# A nanobody against a STAS/SEC14 domain protein

We start with a nanobody of 121 residues, set against a STAS/SEC14 domain-containing protein from Oceanospirillaceae.

The target: MAYSVVKDGEGIISVTYKDKVDLAERYSAVSDACKHIDDIAAVRLLIDVREVVVNMTLNEQKTFGNFLANKYELSEAKVAVLHKSDNNPNQAIDTYAYMQGYHLVEFTDPGEARLWLKGAIA

The starting nanobody: QVQLVESGGGLVQAGGSLRLSCAASGFTDVVWRMEWYRQAPGKEREGLYYIYRDGHGTRYADSVKGRFTISRDNAKNTVYLQMNSLKPEDTAVYYCNVIVVAEDDTLSFYWGQGTQVTVSA

Backbone model:
Amino acid sequence: MAYSVVKDGEGIISVTYKDKVDLAERYSAVSDACKHIDDIAAVRLLIDVREVVVNMTLNEQKTFGNFLANKYELSEAKVAVLHKSDNNPNQAIDTYAYMQGYHLVEFTDPGEARLWLKGAIA
Amino acid sequence: QVQLVESGGGLVQAGGSLRLSCAASGFTDVVWRMEWYRQAPGKEREGLYYIYRDGHGTRYADSVKGRFTISRDNAKNTVYLQMNSLKPEDTAVYYCNVIVVAEDDTLSFYWGQGTQVTVSA
């Protein structure tokens, strides 16, 4: 599977991408993540891109970033993107989404990302 | 011609401070995102901080927690890295990287040449 989606006991919805992931698979992952949403105002989303190989053109990454920013179910989401310390393969997607008001925050430490999602750090 | 110039590196004793600057000149498009990375000899490159045009950014590296801070001056197209309580482990070449957004929303990525920071025991 190009991705997995789980909601843990703390209510964090984790999407993990692995290996080659194209635009259709990105859309599918978001659809699956949204199935776990009980309250749009309380969405806490962890996007793990540490093992992803992006199989998307820059224009497709722009399309996906804009899609995220316009997805109603995610409009109040707290979103952490977790990448390896040496690069962020999600960087173009993140930038396009951020430009449109999807104010995701990037992390390289999973503990820090989870603390931030829980409101334990600012 | 577009240019990224890092400055402020040098030799400093452990416990000291340095302020790195990266000035982006010659860009007619918007510099949306600015970042600091470092690479020590024999090690993989490590992302330290990023900052968006609105001034929001996040520290990546746990190794610099509480010691380094990022800021930017949009009028000067310059990003800064304030480095306090320096340790010998901070010895590296420090690079800035920027993302520039064209009018048609095309992203372009630019890297500086790097500035050496050496922290002596």

Numbering is sequential along each chain and follows no antibody scheme. The structures are computed, so every effect on binding is a prediction rather than a measurement.

The nanobody's CDR3 lies along the target helix bearing Gln91, Ala92, Thr95, Tyr96, Tyr98 and Met99, and reaches across to the target's Lys62. CDR2 spans that helix and the strand around the target's Glu106, while framework residues meet a loop at its Ser85. We compare each variant with the baseline, the best design so far.

## CDR2 and the helix face

Relative to the baseline, arginine in place of Tyr52 makes the nanobody a poorer predicted binder. This CDR2 tyrosine rests against the target's Thr95 and Tyr98. Arginine keeps Tyr98, forms a salt bridge with the target's Glu106 and hydrogen-bonds to its Leu104 backbone, but leaves Thr95. The polar gains apparently cannot replace a ring lying on the helix.

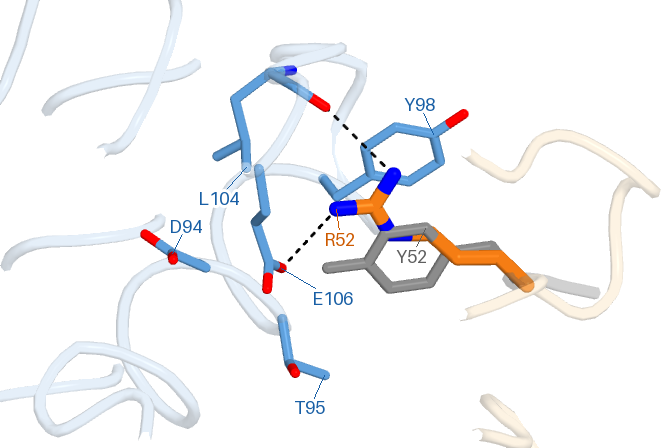
Arginine (orange) in place of Tyr52 (gray), with the target's Asp94, Thr95, Tyr98, Leu104 and Glu106 in blue. These views use one predicted model apiece and draw its polar contacts as dashes; some don't hold up in repeat predictions, and the text doesn't count them.

With asparagine in place of Asp54 and histidine in place of Phe109, the nanobody is expected to grip far more loosely. Asn54 retains the hydrogen bond and packing with the target's Tyr98, and His109 in CDR3 trades packing on the target's Gln91 for a hydrogen bond. These contacts do not explain so large a loss.

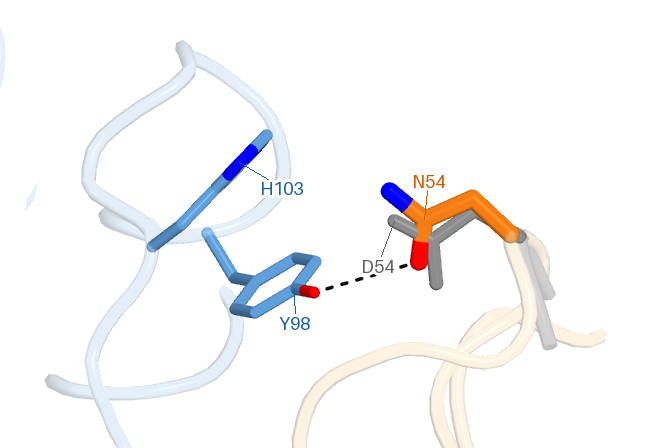
Asparagine in place of Asp54, with the target's Tyr98 and His103.

If we put asparagine in place of Tyr50 and threonine in place of Tyr52, binding would probably be badly compromised. Asn50 still hydrogen-bonds to the target's Glu106, but lacks tyrosine's packing and backbone bond there. Thr52 leaves the target's Thr95 and only grazes its Tyr98. Removing both rings likely leaves this surface poorly covered.

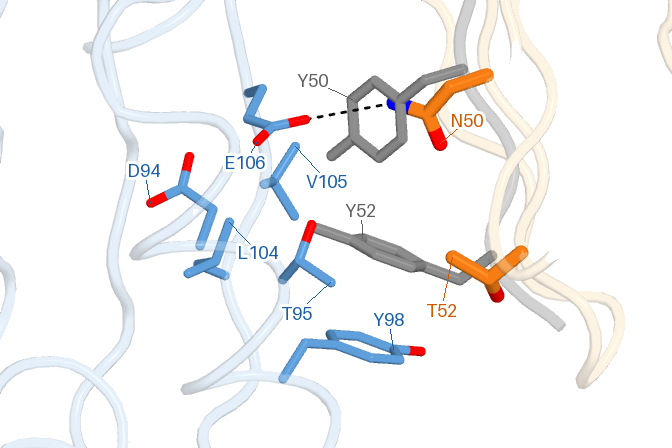
Asparagine in place of Tyr50 and threonine in place of Tyr52, with the target's Thr95, Tyr98 and Glu106.

Introduced into the baseline, tryptophan in place of Tyr52 produces a predicted gain in binding. It sits on the same target residues, Thr95 and Tyr98, and the nanobody's Tyr60 picks up a hydrogen bond to the target's His83. A broader ring plausibly covers the helix better. Trp52 joins the baseline.

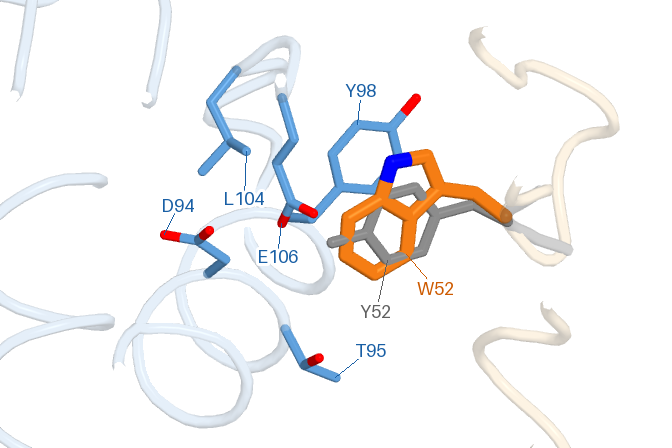
Tryptophan in place of Tyr52, with the target's Asp94, Thr95 and Tyr98.

## The framework and the CDR3 loop

Aspartate in place of Glu46, together with glycine in place of Val101, disfavors binding in the model. In the framework, Asp46 turns a glancing contact with the target's Ser85 into a hydrogen bond. In CDR3, glycine gives up valine's packing on the target's Met99. Lost nonpolar contact or a floppier loop may be the cost, though neither mutation is tested alone.

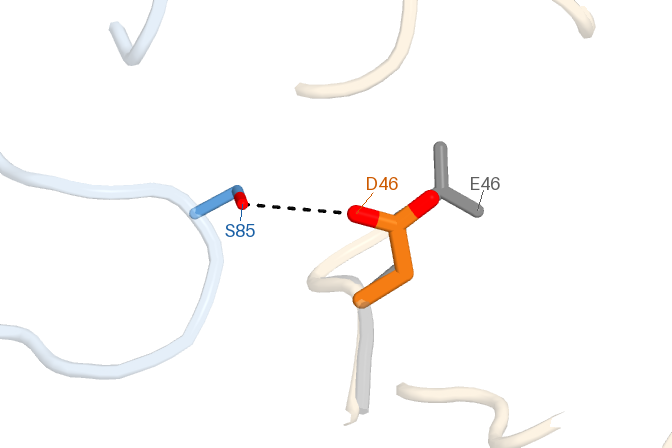
Aspartate in place of Glu46, with the target's Ser85.

Glutamate in place of Asp105, with asparagine in place of Leu107, makes a much poorer predicted binder. Asp105 pairs with the target's Lys62 and bonds through the backbone to its Tyr96, while Leu107 nestles among the target's Leu58, Ala92, Thr95 and Tyr96. In the variant's altered pose, Glu105 has no lasting contact and Asn107 merely brushes Leu58. Keeping the negative charge does not preserve this anchor.

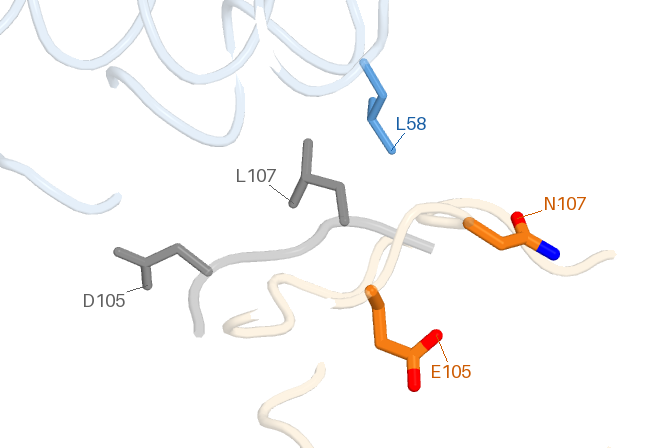
Glutamate in place of Asp105 and asparagine in place of Leu107, with the old nanobody laid onto the new pose and the target's Leu58 drawn.

With serine in place of Ala102, the nanobody is expected to grip about as tightly as before. Neither side chain makes steady contact with the target, so the added hydroxyl presumably has nothing to engage. The baseline keeps alanine.

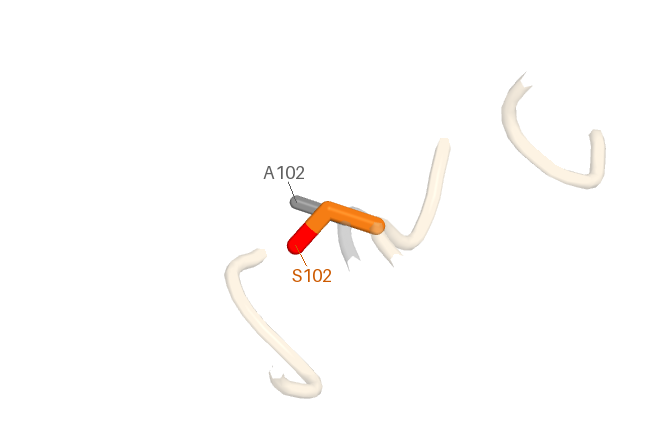
Serine in place of Ala102, with no target residue close enough to draw.

If we put serine in place of both Asp105 and Leu107, binding would probably be severely compromised. Ser105 keeps the backbone bond to the target's Tyr96 and still touches its Lys62, but the salt bridge is gone. Ser107 hardly reaches the surface that leucine covers. Losing a charge pair, nonpolar bulk or both could account for the drop.

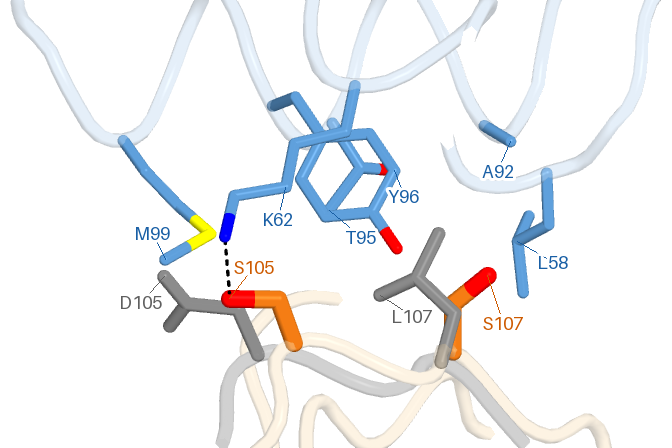
Serine in place of Asp105 and Leu107, with the target's Leu58, Lys62, Ala92, Thr95 and Tyr96.

Valine in place of Ile99, with leucine in place of Val100, produces a computed gain in binding. Val99 sits against the target's Gln91 just as isoleucine does, and position 100 has no steady target contact either way. The contacts offer no explanation, though the loop may settle differently. Both mutations enter the baseline.

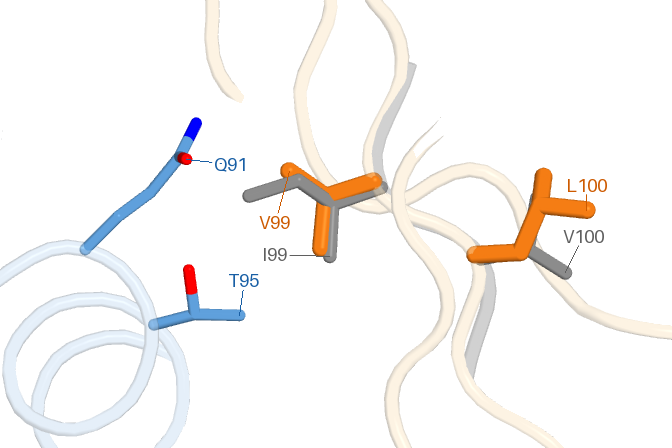
Valine in place of Ile99 and leucine in place of Val100, with the target's Gln91 and Thr95.

Tyrosine in place of Asp104, with leucine in place of Phe109, is predicted to disfavor binding. Position 104 only skims the target's Lys62 before and after, though it loses a negative charge near that lysine. Leu109 makes less contact with the target's Gln91 than phenylalanine does. We cannot tell which mutation is responsible.

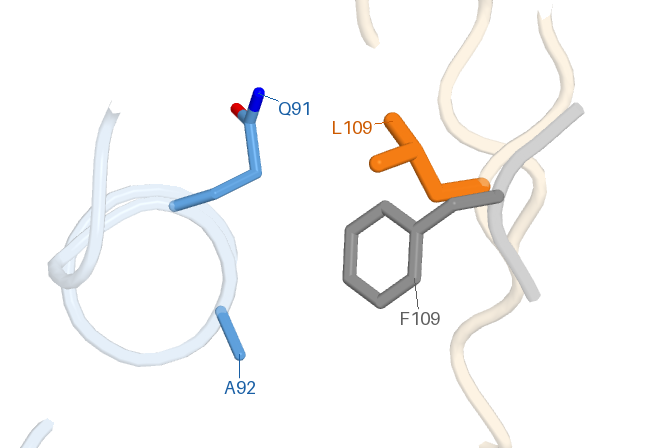
Leucine in place of Phe109, with the target's Gln91 and Ala92.

Aspartate in place of Thr106 makes an equivalent predicted binder. Both residues only graze the target's Leu58 and Tyr96, probably too lightly for the new charge to matter. Threonine stays.

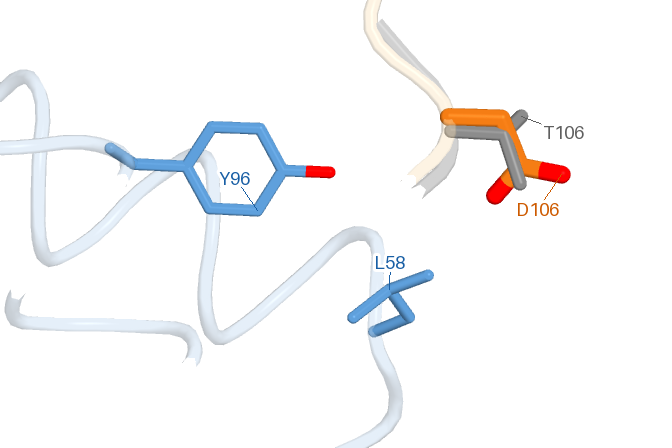
Aspartate in place of Thr106, with the target's Leu58 and Tyr96.

## Around the target's Gln91, Tyr96 and Tyr98

With tyrosine in place of Asp54, the nanobody is expected to grip far more loosely. Tyr54 still lies against the target's Tyr98, but their hydrogen bond now involves the backbone. Elsewhere, the nanobody's Arg45 loses its bond to the target's Asp86 backbone, and its Leu107 leaves the target's Leu58. The bulky ring may shift the whole fit, or aspartate's charge may matter.

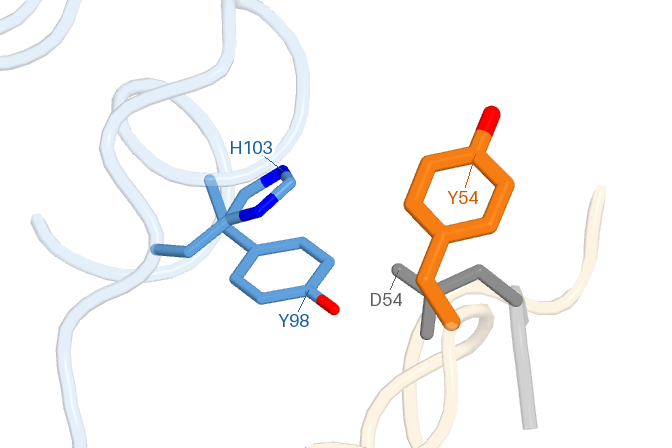
Tyrosine in place of Asp54, with the target's Tyr98 and His103.

If we put tryptophan in place of Leu107, binding strength would probably be about unchanged. Tryptophan covers the same patch, extends to the target's Gln91, and hydrogen-bonds to its Thr95 and, through the backbone, its Tyr96. Meanwhile the nanobody's Arg45 loses its bond to the target's Asp86. Leucine seems to supply enough bulk already, and it stays.

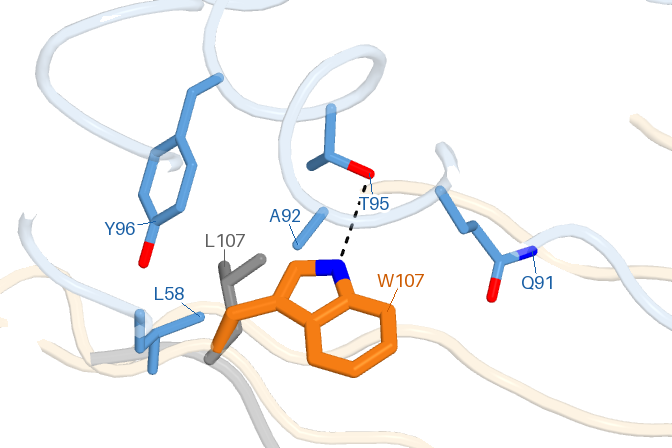
Tryptophan in place of Leu107, with the target's Leu58, Gln91, Ala92, Thr95 and Tyr96.

Serine in place of Tyr49, with valine in place of Phe109, produces a predicted gain in binding. Framework position 49 has no steady target contact, and Val109 only brushes the target's Gln91. However, the nanobody's Asn97 now hydrogen-bonds to Gln91, and its Arg59 gains packing on the target's Val105 and a bond to the target's Ala122 backbone. The smaller side chains may let these neighbors settle in. We carry both mutations forward.

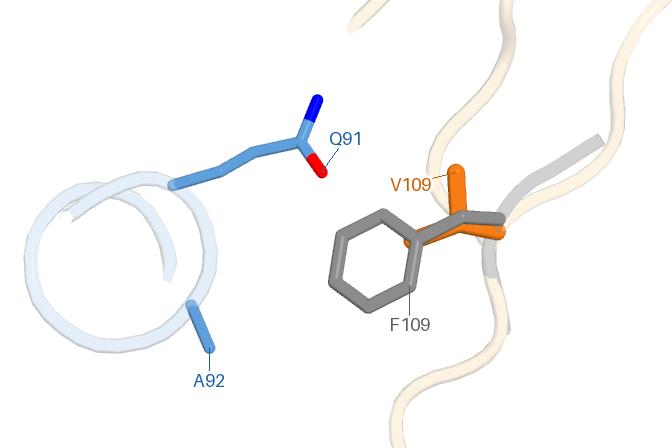
Valine in place of Phe109, with the target's Gln91 and Ala92.

Asparagine in place of Asp54, with valine in place of Leu107, strongly disfavors binding in the model. This time Asn54 loses the hydrogen bond to the target's Tyr98 and scarcely touches it. The shorter Val107 keeps the target's Ala92 and Tyr96 but misses its Leu58 and Thr95, and the nanobody's Asn97 lets go of the target's Gln91. Either mutation could contribute, and the baseline stands.

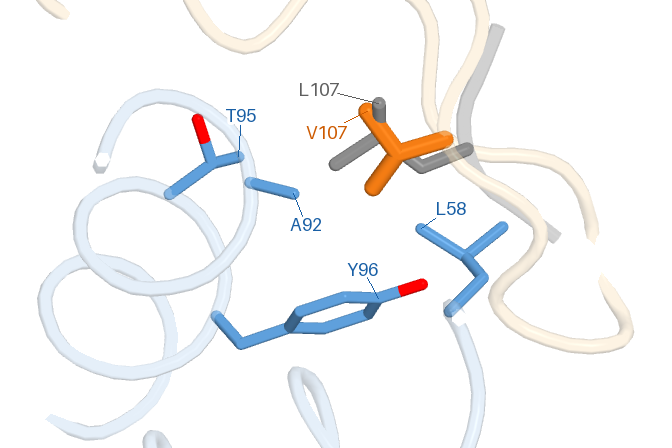
Valine in place of Leu107, with the target's Leu58, Ala92, Thr95 and Tyr96.

## What this target wants

The best design carries Ser49, Trp52, Val99, Leu100 and Val109. It is predicted to bind far better than the start, and its modeled interface is confident.

Its sequence: QVQLVESGGGLVQAGGSLRLSCAASGFTDVVWRMEWYRQAPGKEREGLSYIWRDGHGTRYADSVKGRFTISRDNAKNTVYLQMNSLKPEDTAVYYCNVVLVAEDDTLSVYWGQGTQVTVSA

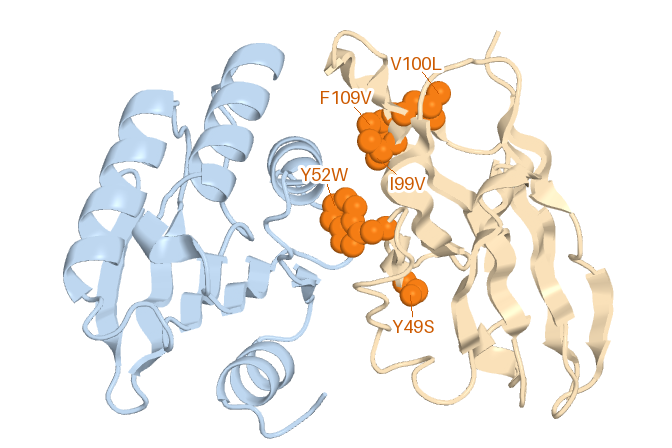
The final complex, with the target in pale blue, the nanobody in pale orange and side chains that differ from the start as orange spheres.

The predictions favor a large aromatic ring at nanobody position 52, ideally tryptophan, over the target's Thr95 and Tyr98. Position 107 suits a sizable hydrophobic residue, leucine or tryptophan, spanning the target's Leu58, Ala92, Thr95 and Tyr96. They also favor keeping aspartate at 54, beside the target's Tyr98, and at 105, paired with its Lys62. The nanobody's Tyr50 and Val101 look worth retaining, against the target's Glu106 and Met99 respectively. The evidence for 50, 101, 105 and smaller residues at 107 comes only from paired mutations.

Around this core, the nanobody's Arg33 pairs with the target's Glu106, and its Arg59 and Lys65 with the target's Glu112, although no variant tests them. Near the target's Gln91, valines at nanobody positions 99 and 109 fit well, each arriving with a partner mutation. Positions 102 and 106 tolerate the small polar changes tried.

The predictions argue against tyrosine at 54, shrinking the side chain at 107, and trading packing on the helix for polar bonds. A new hydrogen bond or salt bridge does not by itself mean better predicted binding.